The site on cofilin from Sclerotiniaceae posed a problem of covering scattered hydrophobic patches among polar and charged groups. The patches lay on strands, helices and loops, so a 73-residue helical minibinder had to reach across them while accommodating the lysines, serines and threonines in between.

Target sequence: MKLQKKIKWIVYKINDEGTKVVVDTSSESADWEPFREVLVNAKALNKNKTQGKGPRYAVYDFNYDLANGEGQRTKLTFISWSPDDASTFPKMMYASTKESFKRALSGLSGDELQANDEADLEENEMLKTVSKGTAALK

Starting binder sequence: SAAAADSDDTMESLYRQAEALSSGDSPDSSFLNFPLRELHEFLLENASDDMDDDEFEKLMKKFQRMIRRRRRR

Predicted structure:
């Protein structure tokens, strides 16, 4: 199997000024841990302009083997990261912006996941959800 | 829907679209067809950290009415 260097995931953020959605980080590597760390360590400004935990949007191109051995599947998935322990203001900004941002992007498949804590970001849990239980787990 | 679609081309396109939206060539959130700057200012002035979901929903309806007035003549 040939490995081709293509973008595997993109993380987006609302800038601190609240005026744009921008690329935060992207990668050509499907390694899960770097992706998880970007979300877990994400920061945003609270209403009082102090820094705290922040939400993000992401698109991840999941590629997984079927547990039944019949090959590989891909699922391009939009992920809304809204950590439960982030403050209300950044969570409101991202919640209010999400559908319009998704609509501004051409090519989304309509598949979406909501993640709210680190348990939601465990790789095997994510694979179970994305594949509806058909993925070969790690 | 299109499980066989070439997702590699789609991911590159999604990246480029976000770059175009965030570049100096598109002056603000109106390029997204969404008034992000106005929303940010509105929430700074009108939202509180202890606001509940019902209060937030009413606040967003007020915002949407304000934006509709400014865009229609």
């Amino acid at each position: 199997m040939k490995l081709q260097k293509k973008i595997k995931w993109i993380v987006y953020k609302i800038n601190d000024e609240g005026t744009k959605v921008v690329v935060d980080t992207s990668s050509e590597s499907a390694d899960w841990e770097p992706f998880r760390e970007v979300l877990v360590n994400a920061k945003a400004l609270n209403k009082n302009k102090t820094q705290g935990k922040g939400p993000r949007y992401a698109v991840y191109d999941f590629n997984y083997d079927l547990a039944n051995g019949e090959g590989q599947r891909t699922k391009l998935t939009f992920i809304s990261w809204s950590p439960d322990d982030a403050s209300t203001f950044p969570k409101m900004m991202y919640a209010s912006t999400k559908e319009s941002f998704k609509r501004a992007l051409s090519g989304l498949s309509g598949d979406e996941l909501q993640a709210n804590d680190e348990a939601d970001l465990e790789e095997n849990e994510m694979l179970k959800t994305v594949s509806k239980g058909t993925a070969a787990l790690k | 829907s299109a499980a066989a679609a070439d997702s590699d081309d789609t991911m590159e396109s999604l990246y480029r679209q976000a770059e175009a939206l965030s570049s100096g060539d598109s002056p603000d959130s109106s390029f997204l067809n969404f008034p992000l700057r106005e929303l940010h200012e509105f929430l700074l002035e009108n939202a509180s950290d202890d606001m509940d979901d019902d209060e937030f929903e009413k606040l967003m309806k007020k915002f949407q009415r304000m934006i509709r007035r400014r865009r229609r003549r």

All structures and binding outcomes described here were computed, and none was measured.

## Mutant 1: Q17N

Q17N, in helix 1, left the modelled interface about as good as at the start. Glutamine had lain against target L105 and S106 and hydrogen-bonded to the S106 backbone, whereas the shorter asparagine held no lasting contact. Gains elsewhere, including binder L32 against target F101, may have compensated. The starting design remained the running best.

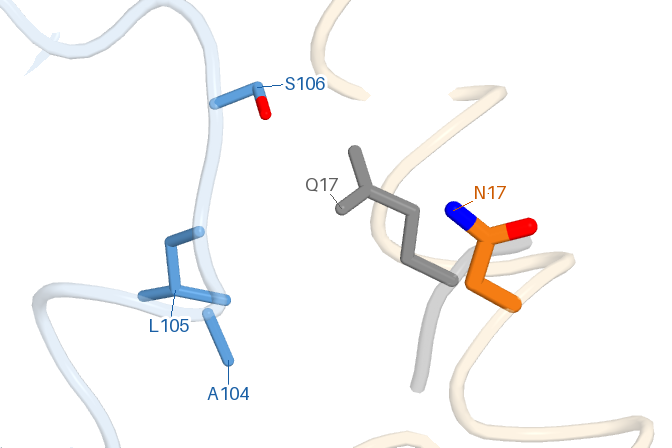
Q17N is shown near target A104, L105 and S106, with the old side chain gray, the new one orange and target residues blue. Here and below, any dashes link polar atoms that lie close in one sampled model; the text follows the consensus of the predictions, so the two can differ.

## Mutant 2: L14V+L36Y

With L14V+L36Y, the modelled interface deteriorated sharply. Binder L14, in helix 1, had nestled against target L76, L105 and L108, while L36, in helix 2, had met target G18, T19, K20 and T97. The mutant could not be placed reliably, so its contacts were unknown. Either valine's shorter reach or tyrosine's bulk might have been responsible.

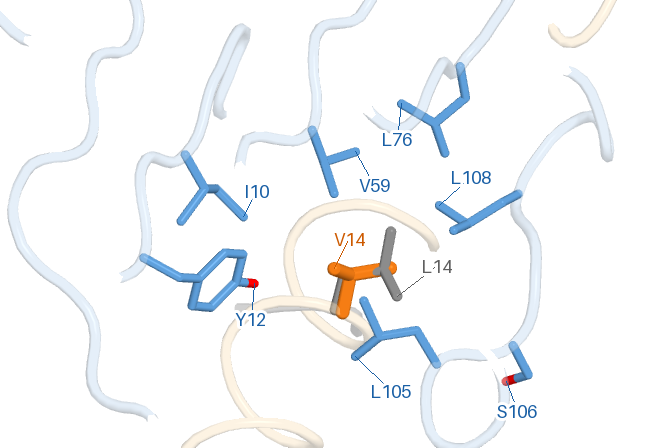
L14V is shown with target residues including L76, L105 and L108.

## Mutant 3: A3V

A3V made no appreciable difference to the modelled interaction. This loop alanine had only grazed target T74, and valine found no regular partner, suggesting a peripheral position.

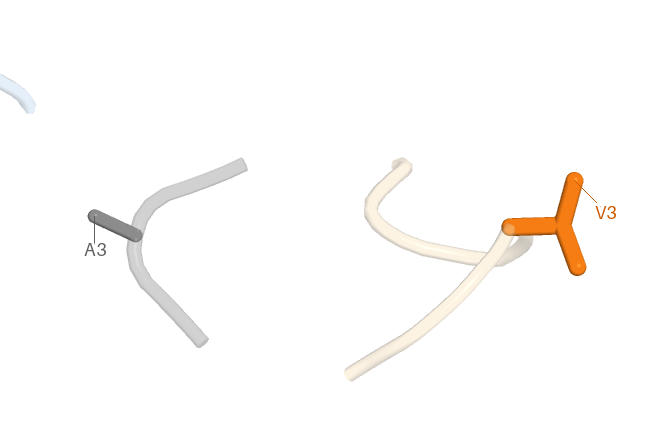
A3V is shown with the old binder overlaid on the new pose and no target residue close enough to draw.

## Mutant 4: L14D+A47T

L14D+A47T was predicted to destabilize the complex. Aspartate gave up leucine's hydrophobic contacts and merely brushed target K2. The binder shifted, losing the hydrogen bond from its S7 to target D61. At binder loop position 47, threonine kept alanine's backbone hydrogen bond to target K47 and contact with target M92. Charge at a nonpolar patch was thus the likelier cause, although neither replacement was tested alone.

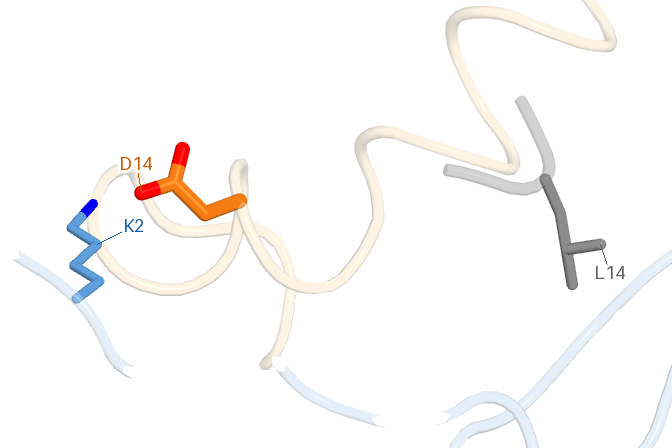
L14D is shown near target K2, with the old binder overlaid on the new pose.

## Mutant 5: F34E

The modelled interaction got stronger with F34E, in helix 2, and this mutant became the running best. Phenylalanine had rested on target T97 and S100, while glutamate made no persistent contact. Binder L32 now reached target S100 and F101, and binder L21 met target A104, although some contacts with target T88, M92 and S96 lapsed. Removing the ring may have let these leucines settle closer.

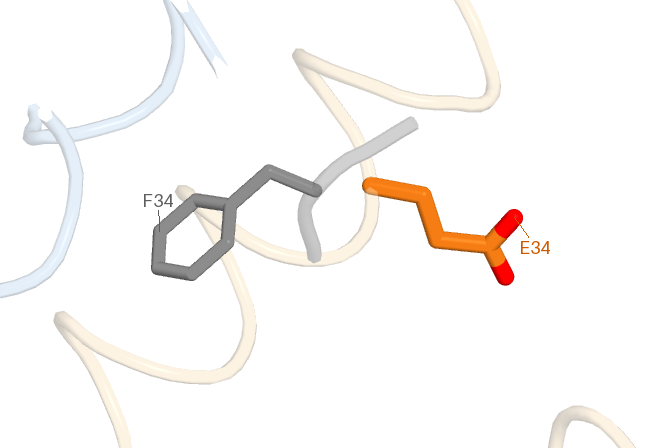
F34E is shown with the old binder overlaid on the new pose and no target residue within drawing range.

## Mutant 6: Q17F+F56Y

Q17F+F56Y made the modelled interaction much weaker. Binder F17 touched target A104 and L105 but could not supply glutamine's hydrogen bond, and binder L14 lost target L76 and L108. In helix 3, Y56 stayed on target M92, left T88 and hydrogen-bonded to S96. Q17N had shed the same hydrogen bond and L14 contacts without penalty, so ring bulk or the added hydroxyl may have mattered more.

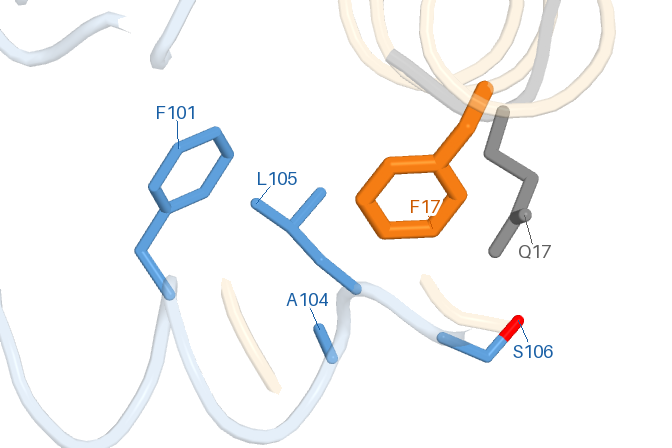
Q17F is shown beside target F101, A104, L105 and S106.

## Mutant 7: S22A+P35Y

S22A+P35Y improved the modelled interface, and both replacements joined F34E in the running best. In helix 1, A22 lost serine's backbone hydrogen bond to target K20 and only skimmed target V22. In helix 2, where proline had lacked a stable partner, Y35 lay against target S96 and hydrogen-bonded to its backbone. Binder D49 and M60 regained target T88 and S96, respectively. Tyrosine's reach offered a plausible explanation, but the credit belonged to the pair.

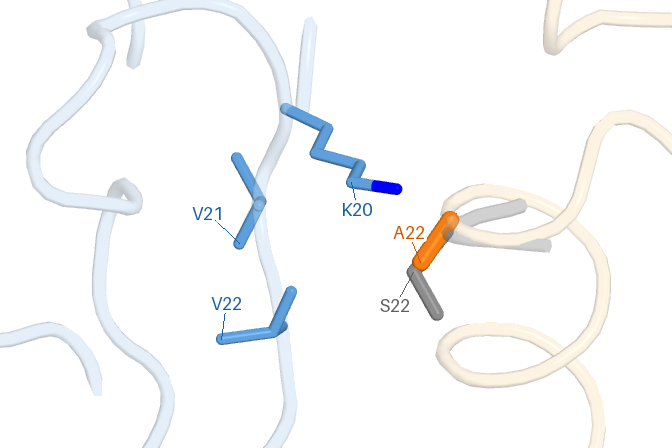
S22A is shown beside target K20, V21 and V22.

## Mutant 8: S7Y

Predicted stability hardly moved with S7Y, and the running best stood. The loop serine had no consistent contact, whereas tyrosine reached target D61, T74 and L76 and hydrogen-bonded to the L76 backbone. Why these additions brought no benefit was unclear.

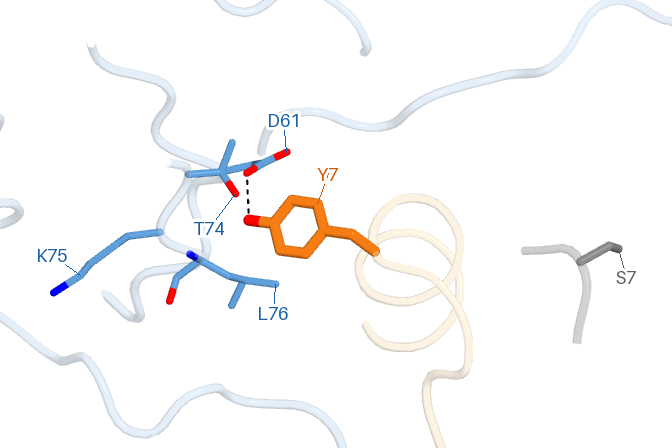
S7Y is shown near target D61, T74, K75 and L76, with the old binder overlaid on the new pose.

## Mutant 9: A18G

A18G, in helix 1, left the modelled interaction essentially level and was not kept. Alanine's methyl group had sat against target Y12, which glycine only brushed. New contacts from binder L21 to target F101 and binder A22 to target V22 may have offset the loss.

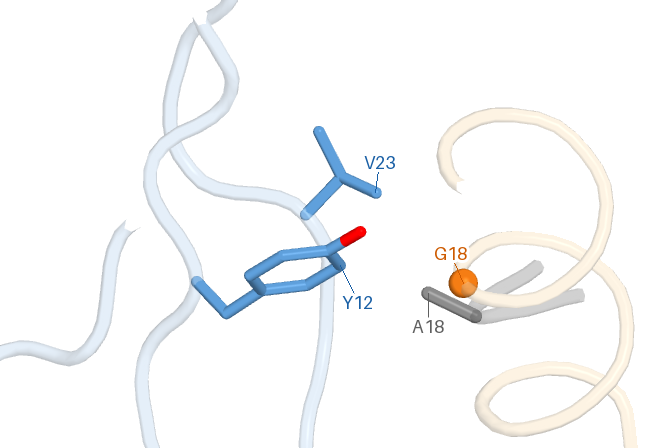
A18G is shown with target Y12 and V23.

## Mutant 10: L44F

The modelled interface neither improved nor deteriorated with L44F, in helix 2, so leucine stayed. Both residues touched target F89 and made a backbone hydrogen bond to target K47. The ring also leaned on that lysine, suggesting room for a larger hydrophobe but little reward.

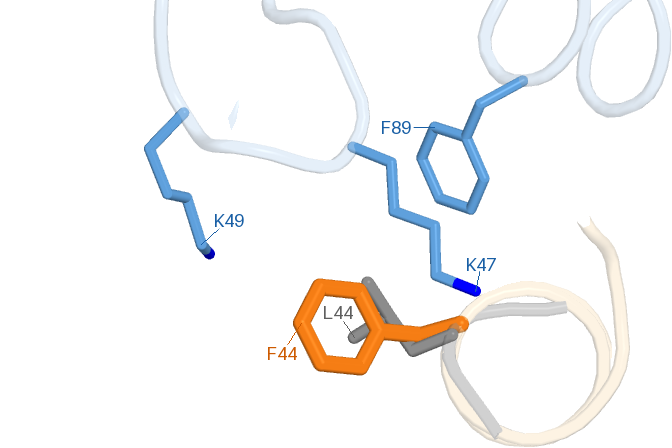
L44F is shown with target K47, K49 and F89.

## Mutant 11: A22M

A22M weakened the modelled interaction. Methionine restored the backbone hydrogen bond to target K20 and the contact with target V22 that serine had once made, but binder D28 lost target A104. The long side chain may have nudged the neighbouring binder segment out of place.

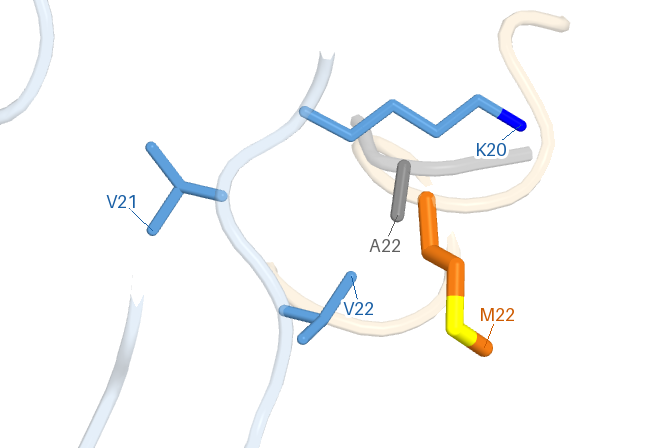
A22M is shown beside target K20, V21 and V22.

## Mutant 12: D9N

D9N had little effect on predicted stability and was not carried forward. Neither loop residue engaged the target consistently, so the negative charge appeared dispensable.

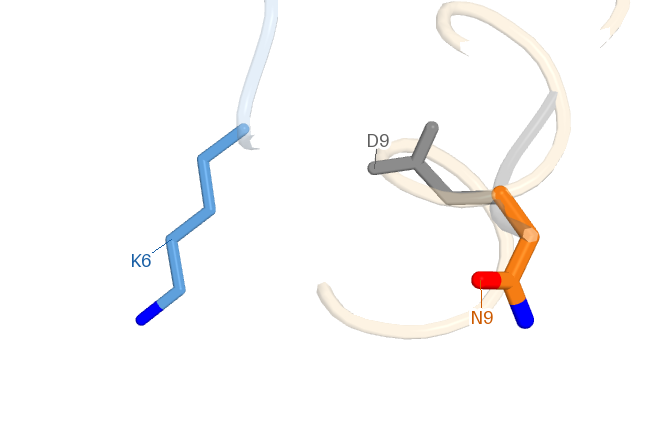
D9N is shown near target K6.

## Mutant 13: L32W+L39I

The modelled interface deteriorated with L32W+L39I, both in helix 2. Tryptophan retained target S100 and F101 and added V21 and T97, while isoleucine kept target S96 but lost M93. Binder D28, Y35 and L36 also lost contacts. The large indole may have displaced its neighbours, or the β-branched isoleucine may have fitted poorly.

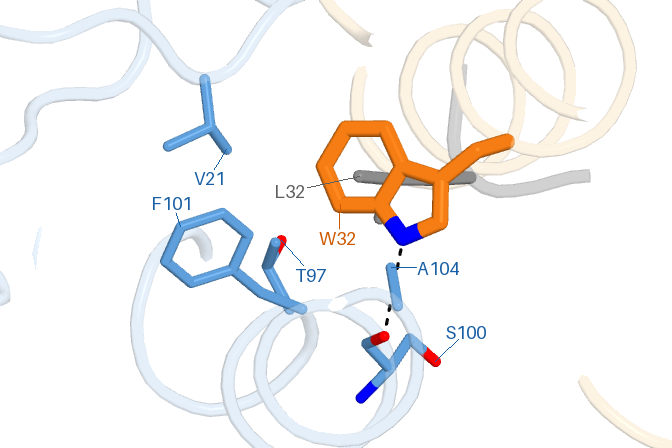
L32W is shown among target V21, T97, S100, F101 and A104.

## Mutant 14: F31T+N33G

F31T+N33G, in helix 2, left the modelled interaction about as strong as before, and the running best held. Binder position 31 lost a glancing contact with target S100, and position 33 traded contact with target K20 for a faint one with T19. Neither original side chain seemed essential.

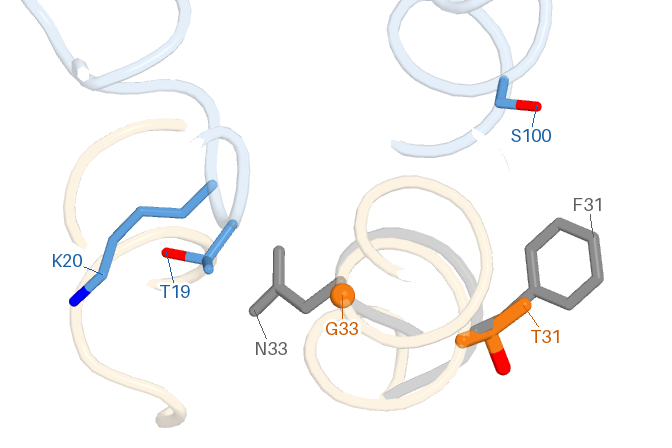
N33G and F31T are shown with target T19, K20 and S100.

## Mutant 15: Y35F+F56L

Y35F+F56L was predicted to leave the complex about equally stable and was not adopted. Without the hydroxyl, binder F35 lost the hydrogen bond to target S96 but lay across S96, T97 and S100. Binder L56 kept target M92 and added T88. Nonpolar contact apparently could stand in for that hydrogen bond.

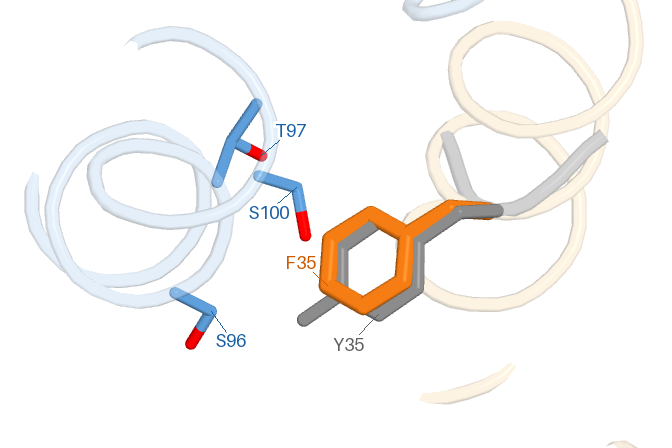
Y35F is shown with target S96, T97 and S100.

## Mutant 16: S7Y+L36I

S7Y+L36I was predicted to stabilize the complex and became the running best. This time binder Y7, like the serine before it, had no lasting contact. In helix 2, I36 kept target T19, K20 and T97 but lost I14. Since S7Y alone had been neutral on the same background, the gain pointed to L36I, by itself or together with the tyrosine. The contacts did not explain it.

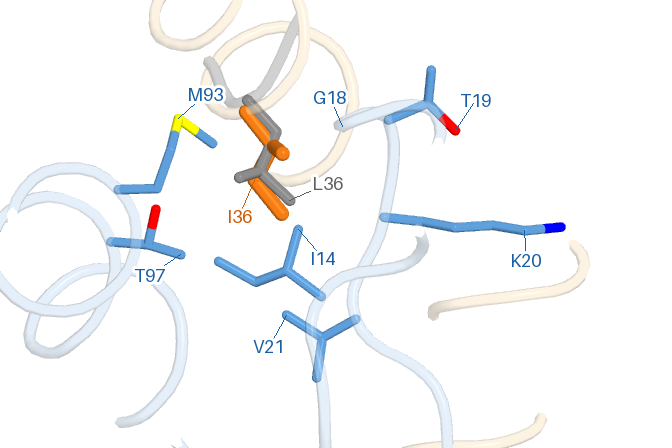
L36I is shown with target residues including I14, T19, K20 and T97.

## The resulting design

The overall best carried S7Y+S22A+F34E+P35Y+L36I. Its modelled interface was greatly improved over the start and was predicted with confidence.

Final binder sequence: SAAAADYDDTMESLYRQAEALASGDSPDSSFLNEYIRELHEFLLENASDDMDDDEFEKLMKKFQRMIRRRRRR

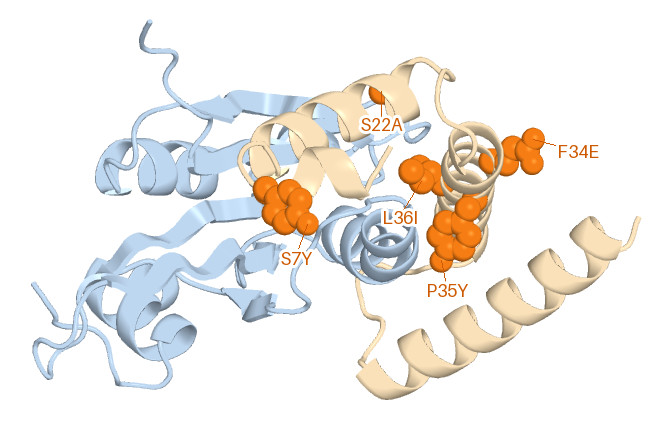
The whole final complex is shown with the target pale blue, the binder pale orange and side chains differing from the start as orange spheres.

## What the predictions favored

The predictions favored a hydrophobic face on each of two binder helices. On helix 1, M11, L14 and Y15 covered target I7, I10, V23, V59, L76, L105 and L108. On helix 2, L32 met target S100 and F101, I36 met target T19, K20 and T97, and L39, H40, L43 and L44 covered target F89, M92, M93 and S96, supported by binder F56 and M60. Binder M11, Y15, H40, L43 and M60 were never varied, so their roles rested on contacts alone.

Within and around these faces, the preferred binder had leucine at 14, a small residue at 22, glutamate rather than phenylalanine at 34, an aromatic ring at 35 and isoleucine at 36. The predictions argued against methionine at 22. On the evidence of paired replacements only, they also disfavored a shorter or charged residue at 14, aromatic bulk at 17, 32 or 36, isoleucine at 39 and tyrosine at 56. Extra contacts at one position often brought no predicted gain, and side chains that let their neighbours stay seated appeared to suit this target better.